Shaping an antibody Fv against the flagellar chaperone FliS

This site on FliS, the flagellar secretion chaperone of Gammaproteobacteria, poses a problem of mixed chemistry. Its helices display leucine, isoleucine and phenylalanine among glutamate, asparagine and arginine, so a binder has to cover nonpolar surface without stranding the polar groups beside it.

Target sequence: MTHASLKKYQQTTKSTAQQASPYQLVAMLFQKLLGNIATAKGAISQSNFEKKGTELSNAIAIIGVLEGSLDFKQGGEVSENLAALYRFCSEQLLVASTNNDPAKLEEVIQILLPIKAGWDSIPLETQGQVSF

Starting Fv: VH: QVQLVQSGAEVKKPGASVKVSCKAFGYTFTDYVMHWVRQAPGQGLEWVGWIFIIFGVTNYAQKFQGRVTMTRDTSISTAYMELSRLRSDDTAVYYCARLKTYRGRPAGMDYWGQGTMVTVSS VL: DIQMTQSPSSVSASVGDRVTIACRASQSVGDSLNWYQQRPGKAPQLLIYAASNLQSGVPSRFSGSGSGTDFTLTINSLQPEDFATYYCQQFSFSSSTFGGGTKLEIK

Structure prediction before any mutation:
């Protein structure tokens, strides 16, 4: 992941934040993250390793944004535990990319899917009151 | 003050299932990952898996894939581990244990339940 | 999977002795290694986390060292309550492995 990629996501996050709540922004990032991993998995099966590399670099960048958005003062121990899991996911994506290992990509998807599902299930009225 | 209190001992026949509970006190239950670890009589410790309580996301040791299910009920601060298709070599004490983190990484299990003896015999 | 080899499997020692227990990983785990004490009939208790950090409430006579593949737990000036079984552990969210244990017995 490069500084240019991070700056691009920061700009996108700023634009989205002006039009969406912080909760909605996190939901959009999860959707894109899972899409990137799924696309990389398919790219490996097609031997398109350039596309796999691009997609996984983007996925790792998104995880960095998600980790950076955690509010450790207000989120308490849940933020600590979630940060640890995000870092694990980034490490596993890098290993999977190095080894072209689609099974490891699927493992990461299976960890992230329930987190996204839990995030998407927060009622709209509660979303304005949630702190990470 | 942190305390994990587990359900009582169970005796089961081969082929049955067992569900062990672990009730949390003294901390915000949903903030943490919960581990399950077992110990056969006279043997060492064996990791079974974990559940991240707030999301319900789980990961199981390969040995237990397909036979273990970890769940929770956040309204009563209780985690569960269910093991199915029991065999005699599943006889063990089963522990729940809370994940500790350090500098954004897993750093062991700082509080443990008292253990639940599960005996599988014909 | 990472294999954790613990040695010795047992050791006899007297109150006041210094004891060293070794743990070796089959591949590098950085500093992601923990130590536990288990007294007979009790749940394990965390002693050392991240190779060398003392858990709150654990006496300073316990220390951990090492990184990568080779780790040690040292107990200076054994006390009667230290006679127990000790386990090392490597953990990641994908898997965890405990060493086989070292039983510390009174001589």
């Amino acid at each position: 992941m490069t500084h240019a990629s991070l700056k691009k996501y920061q700009q996108t996050t700023k634009s989205t934040a002006q039009q969406a709540s912080p909760y909605q922004l996190v939901a959009m990032l999860f959707q894109k993250l899972l899409g990137n991993i799924a696309t990389a998995k398919g790219a490996i099966s097609q031997s398109n390793f350039e596309k796999k590399g691009t997609e996984l670099s983007n996925a790792i960048a998104i995880i960095g944004v998600l980790e950076g958005s955690l509010d450790f003062k207000q989120g308490g121990e849940v933020s600590e535990n979630l940060a640890a899991l995000y870092r694990f996911c980034s490490e596993q994506l890098l290993v999977a990319s190095t080894n072209n290992d689609p099974a490891k990509l699927e493992e990461v998807i299976q960890i992230l899917l329930p987190i996204k599902a839990g995030w998407d299930s927060i009622p709209l009225e509660t979303q304005g009151q949630v702190s990470f | 003050q942190v305390q994990l209190v587990q359900s009582g001992a169970e005796v089961k026949k081969p082929g049955a299932s067992v569900k062990v509970s672990c009730k949390a006190f003294g901390y915000t239950f949903t903030d943490y990952v919960m581990h399950w670890v077992r110990q056969a009589p006279g043997q060492g410790l064996e990791w079974v898996g974990w559940i991240f309580i707030i999301f319900g996301v789980t990961n199981y040791a390969q040995k237990f894939q397909g036979r273990v299910t970890m769940t929770r009920d956040t309204s009563i601060s209780t985690a569960y581990m269910e093991l199915s298709r029991l065999r005699s070599d599943d006889t063990a004490v089963y522990y729940c244990a809370r994940l500790k983190t350090y500098r954004g990484r897993p750093a062991g299990m700082d509080y443990w339940g008292q253990g639940t003896m599960v005996t599988v015999s014909s | 999977d990472i294999q954790m080899t613990q040695s010795p499997s047992s050791v006899s020692a007297s109150v006041g002795d210094r004891v060293t227990i070794a743990c070796r990983a089959s591949q590098s785990v950085g500093d992601s290694l923990n130590w536990y004490q288990q007294r007979p009939g009790k749940a394990p208790q965390l002693l050392i986390y991240a190779a060398s950090n003392l858990q709150s409430g654990v006496p300073s006579r316990f220390s951990g060292s090492g990184s990568g593949t080779d780790f040690t737990l040292t107990i200076n000036s054994l006390q009667p309550e230290d006679f127990a079984t000790y386990y090392c552990q490597q953990f990641s969210f994908s898997s965890s492995t405990f060493g086989g244990g070292t039983k510390l017995e009174i001589k």

All structures and changes in binding here are computed predictions, and none is confirmed by measurement. Numbering is sequential along each chain. Binder residues are marked VH or VL, and unmarked residues belong to FliS.

At the start, CDR-H2 lays VH W50, F52, I54, F55 and V57 across target residues V78, N81, L82, L85, I111, P114 and I115. CDR-H1 sits by E77 and V78, CDR-H3 reaches N81 and R87, and CDR-L3 covers A84, L85 and F88. Each variant is built on the working design, meaning the best so far, and compared with it.

1. The first swap is T to N at position 101 of VH, where the CDR-H3 threonine rests against N81. After this swap, the predicted affinity is far lower. No reliable pose emerges, so there are no new contacts to read. Asparagine is more polar and lacks threonine's methyl-bearing beta branch, which may matter for the fit. Threonine stays.

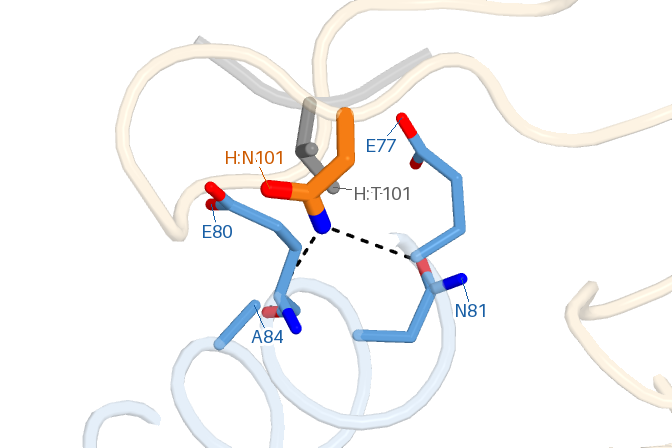
VH T to N at position 101 beside target E77, E80, N81 and A84, with the old side chain gray, the new one orange and target residues blue. Throughout, dashed lines are the polar contacts of just the one model drawn; the description keeps to bonds found in a majority of the models.

2. In CDR-L3, S to L at position 92 of VL replaces a serine that only grazes F88. In this variant, modelled recognition of FliS is much poorer. The Fv finds no convincing placement, perhaps because this part of the loop has too little room for leucine. The swap is dropped.

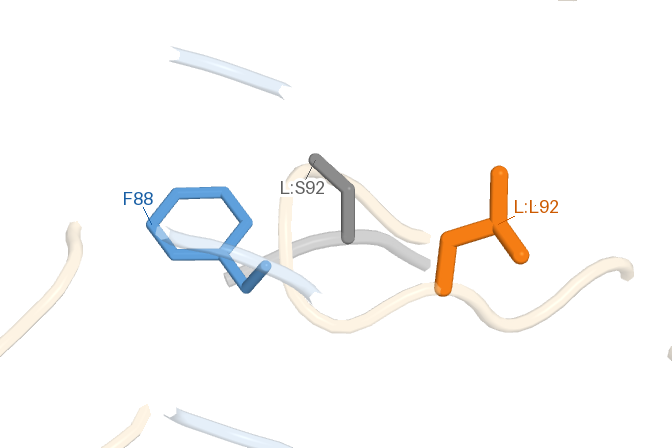
VL S to L at position 92, with target F88.

3. Next door, F to I at position 93 of VL removes a ring that lies across A84, L85 and F88. The change seems to hurt predicted binding badly and is discarded. The pose becomes uncertain. Isoleucine is still hydrophobic, so I suspect that spanning these helical turns takes the reach and flat face of the ring.

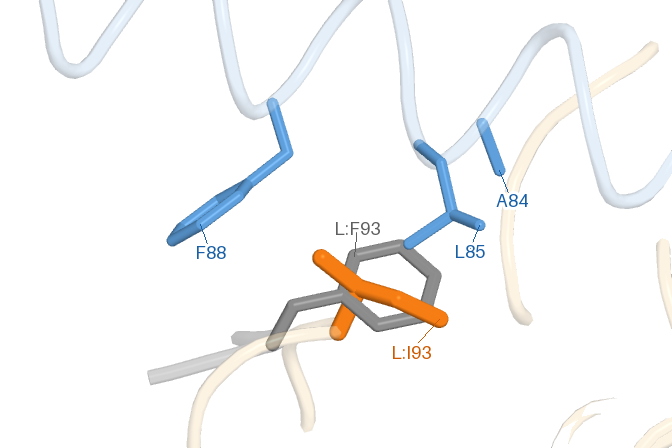
VL F to I at position 93, with target A84, L85 and F88.

4. This variant pairs R to Q at position 103 of VH with F to E at position 93 of VL. The arginine has a backbone hydrogen bond with R87, and the phenylalanine covers A84, L85 and F88. The resulting binder is predicted to fall far short of the working design, which stands. It has no dependable pose. A carboxylate on that nonpolar patch is a plausible cause, but the two swaps cannot be separated.

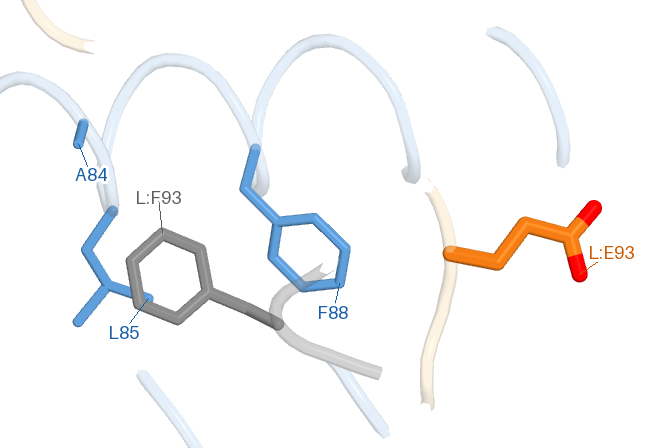
VL F to E at position 93, laid onto the earlier design's pose, with target A84, L85 and F88.

5. Here R to G at position 103 of VH comes with S to F at position 94 of VL. The old residues supply the backbone hydrogen bond with R87 and a contact with F88, respectively. Together the swaps sharply weaken computed binding, and neither is kept. The complex is poorly defined. Glycine might loosen CDR-H3, the added ring might crowd CDR-L3, or both.

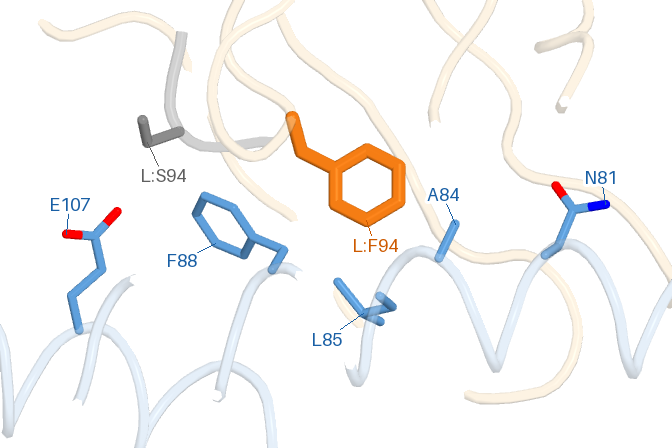
VL S to F at position 94, laid onto the earlier design's pose, with target N81, A84, L85, F88 and E107.

6. In CDR-H2, W to R at position 50 of VH replaces an indole that leans on L85. After the swap, the expected affinity is much lower. No trustworthy pose remains. A flexible, charged side chain is probably a poor substitute for a broad ring against leucine. Tryptophan stays.

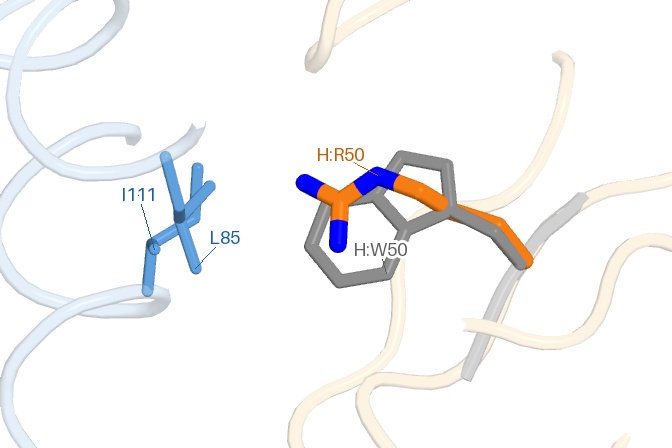
VH W to R at position 50, laid onto the earlier design's pose, with target L85 and I111.

7. The swap F to M at position 52 of VH alters a residue nestled among V78, N81, L82 and L85. In the methionine variant, predicted recognition is far poorer, so phenylalanine is retained. The Fv cannot be placed with confidence. Methionine preserves the greasy character, which suggests that this spot also asks for the shape and rigidity of a ring.

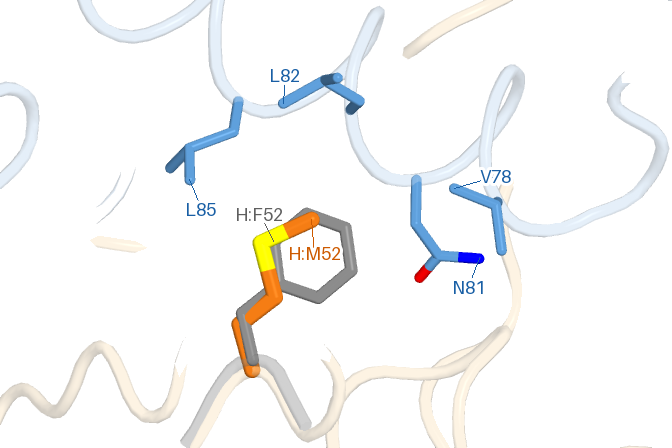
VH F to M at position 52, with target V78, N81, L82 and L85.

8. Back in CDR-L3, S to I at position 92 of VL replaces the serine at the edge of F88. The change seems to hurt modelled binding severely. There is no settled pose to inspect, but leucine and isoleucine now agree, hinting that the loop needs serine's small size or its hydroxyl. The starting Fv is still the working design.

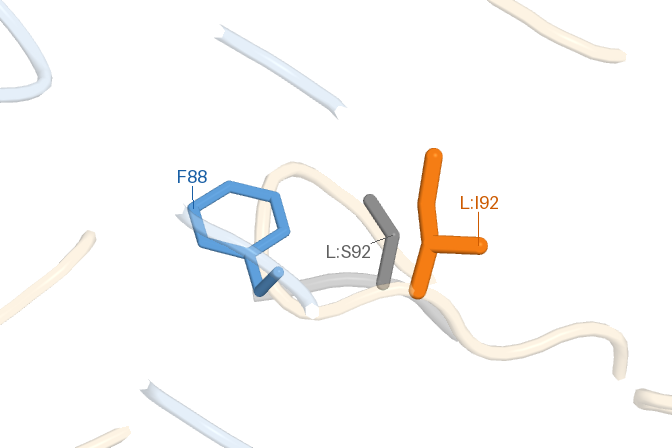
VL S to I at position 92, with target F88.

9. Two swaps come together, G to R at position 104 of VH and G to R at position 30 of VL. The VH glycine has a backbone hydrogen bond with R87, while the VL glycine, in CDR-L1, makes no consistent contact. This binder is predicted to outbind the working design and takes its place. VH R104 now lies against F72, A83 and R87, and VL R30 has no steady partner in this model. The added packing may outweigh two apparent costs: the positive charge of VH R104 sits near R87, and VH V33 loses its backbone hydrogen bond with N81. Neither swap is tested alone, so the credit belongs to the pair.

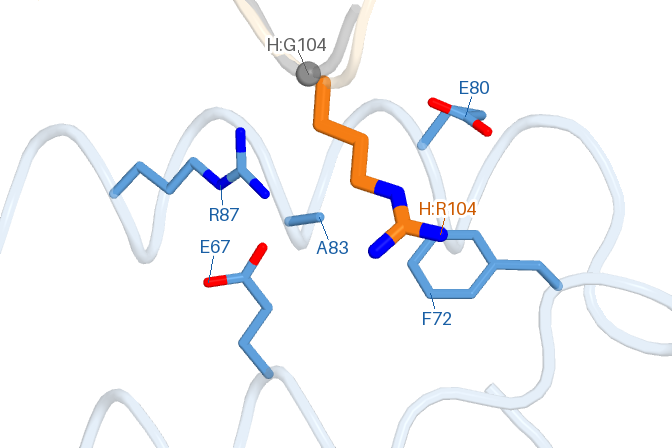
VH G to R at position 104, with target E67, F72, E80, A83 and R87.

10. On that background, P to L at position 106 of VH joins S to L at position 92 of VL. The proline just brushes A84, and the serine here has no stable contact. The pair greatly weakens predicted binding and is dropped. The pose is unresolved. The VL leucine was damaging alone and could account for the loss, so we learn little about the proline.

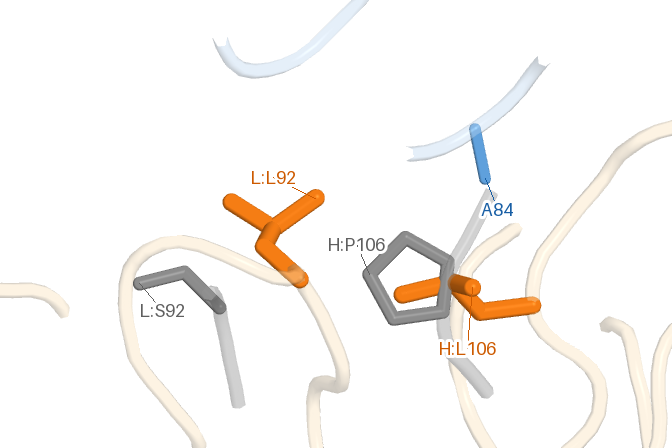
VH P to L at position 106 and VL S to L at position 92, with target A84.

11. This variant carries V to D at position 33 and T to F at position 101, both in VH. Each old residue meets N81, the valine lightly and the threonine more fully. After these swaps, the computed affinity is far lower, and neither is kept. With no credible pose, I can only suggest that a partly buried charge, an oversized ring, or both disturb the fit around N81.

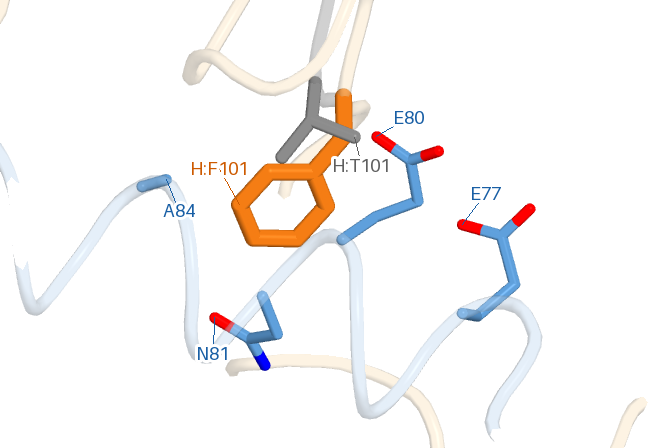
VH T to F at position 101, with target E77, E80, N81 and A84.

12. In CDR-H2, V to A at position 57 of VH trims a side chain touching I111 and P114. In the alanine variant, predicted recognition is better, and it becomes the working design. VH A57 touches P114 and I115, and its aromatic neighbours gain contacts: VH W50 with I111, VH F52 with I115, and VH F55 with G118. The smaller residue probably lets the whole loop settle closer to this helix.

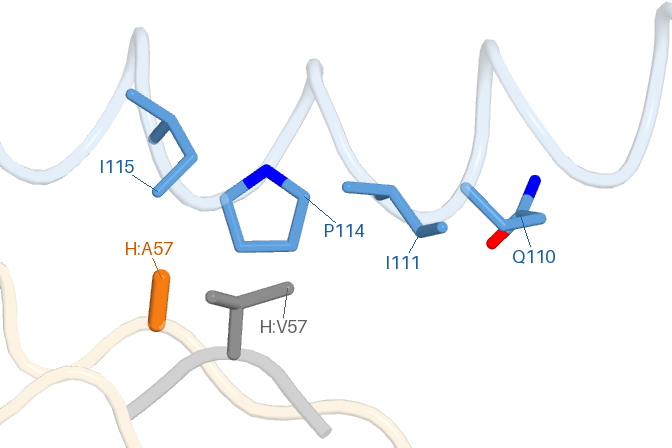
VH V to A at position 57, with target Q110, I111, P114 and I115.

13. The swap T to I at position 101 of VH again replaces the threonine resting on N81. The change seems to do essentially nothing to predicted binding, so threonine stays. Isoleucine contacts E80, N81 and A84, and VL S94 picks up E107, without evident benefit. Set beside asparagine, this suggests that a compact, beta-branched shape matters more here than the hydroxyl.

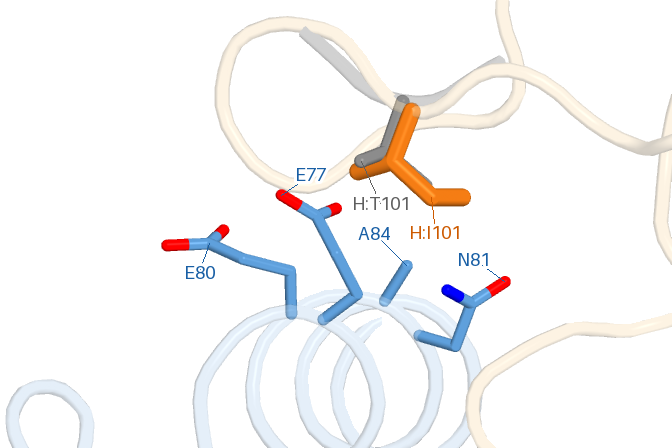
VH T to I at position 101, with target E77, E80, N81 and A84.

14. Next, A to E at position 57 of VH replaces the alanine lying against P114 and I115. The binder with glutamate is predicted to underperform the working design by a wide margin and is set aside. VH E57 touches I111 and P114, as valine did, and the contacts that VH W50, F52 and F55 gained with alanine disappear. A new salt bridge from VH R104 to E67 does not compensate. Glutamate likely props the loop away from the helix while bringing charge onto nonpolar surface.

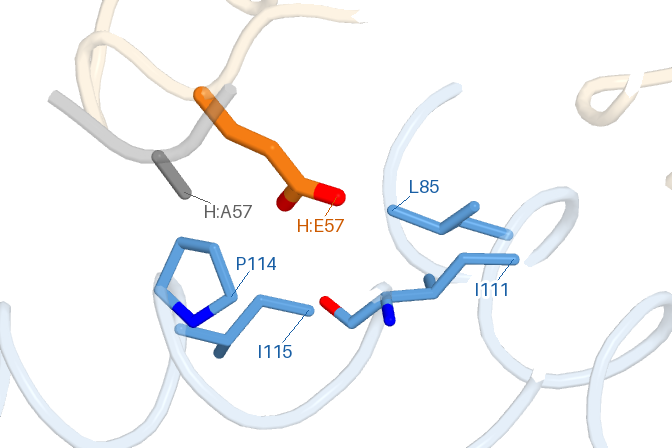
VH A to E at position 57, with target L85, I111, P114 and I115.

15. In CDR-H3, R to Y at position 103 of VH changes the residue that has a backbone hydrogen bond with R87. The swap leaves modelled binding about unchanged, and arginine is retained. Tyrosine only skims E80 and R87. VH T101 gains a hydrogen bond to E77 and VH R104 a backbone hydrogen bond with E80, while VH R105 loses both its salt bridge to E91 and its unfavorable closeness to R87. These gains and losses plausibly cancel.

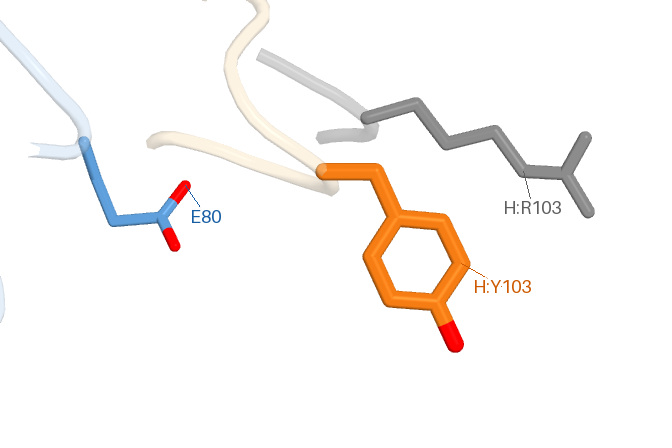
VH R to Y at position 103, with target E80.

The best design overall is variant 12, which carries V to A at position 57 and G to R at position 104 of VH, plus G to R at position 30 of VL. It has a confidently modelled interface and is predicted to bind far better than the starting Fv.

Final Fv: VH: QVQLVQSGAEVKKPGASVKVSCKAFGYTFTDYVMHWVRQAPGQGLEWVGWIFIIFGATNYAQKFQGRVTMTRDTSISTAYMELSRLRSDDTAVYYCARLKTYRRRPAGMDYWGQGTMVTVSS VL: DIQMTQSPSSVSASVGDRVTIACRASQSVRDSLNWYQQRPGKAPQLLIYAASNLQSGVPSRFSGSGSGTDFTLTINSLQPEDFATYYCQQFSFSSSTFGGGTKLEIK

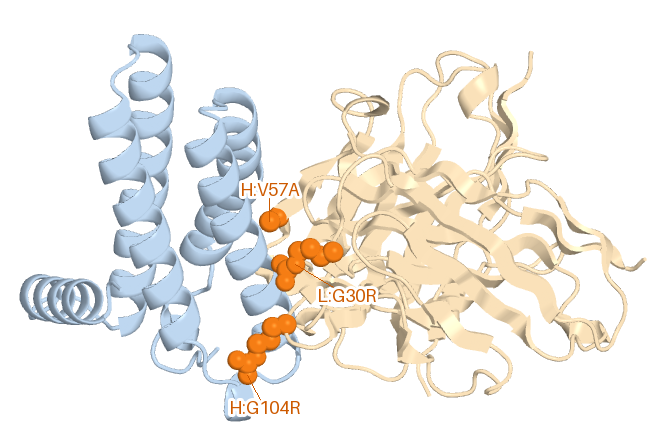
The whole final complex, with FliS pale blue, the Fv pale orange and the side chains that differ from the start as orange spheres.

The predictions favor an aromatic core over the nonpolar stripe of FliS: VH W50 on L85 and I111, VH F52 among V78, N81, L82, L85 and I115, and VL F93 across A84, L85 and F88. VH I54 and F55, never varied, extend this cover to F132. Beside the rings, the favored residues are compact: alanine at VH 57, threonine or isoleucine at VH 101, and serine at VL 92.

At the polar rim, the predictions favor the added arginines as a pair. In the final model, VH R104 lies on F72 and A83 and forms a salt bridge with E80, while VL R30 joins VH R105 in pairing with E91. The bridges from the added arginines are not evident when the pair first appears, so their contribution is uncertain. VH 103 accepts either arginine or tyrosine.

The predictions argue against trading core rings for nonaromatic side chains, even hydrophobic ones, and against arginine at VH 50, glutamate at VH 57, asparagine at VH 101 or aliphatic bulk at VL 92. They favor rings on the nonpolar surface, small neighbours that let those rings seat, and charge kept to the rim.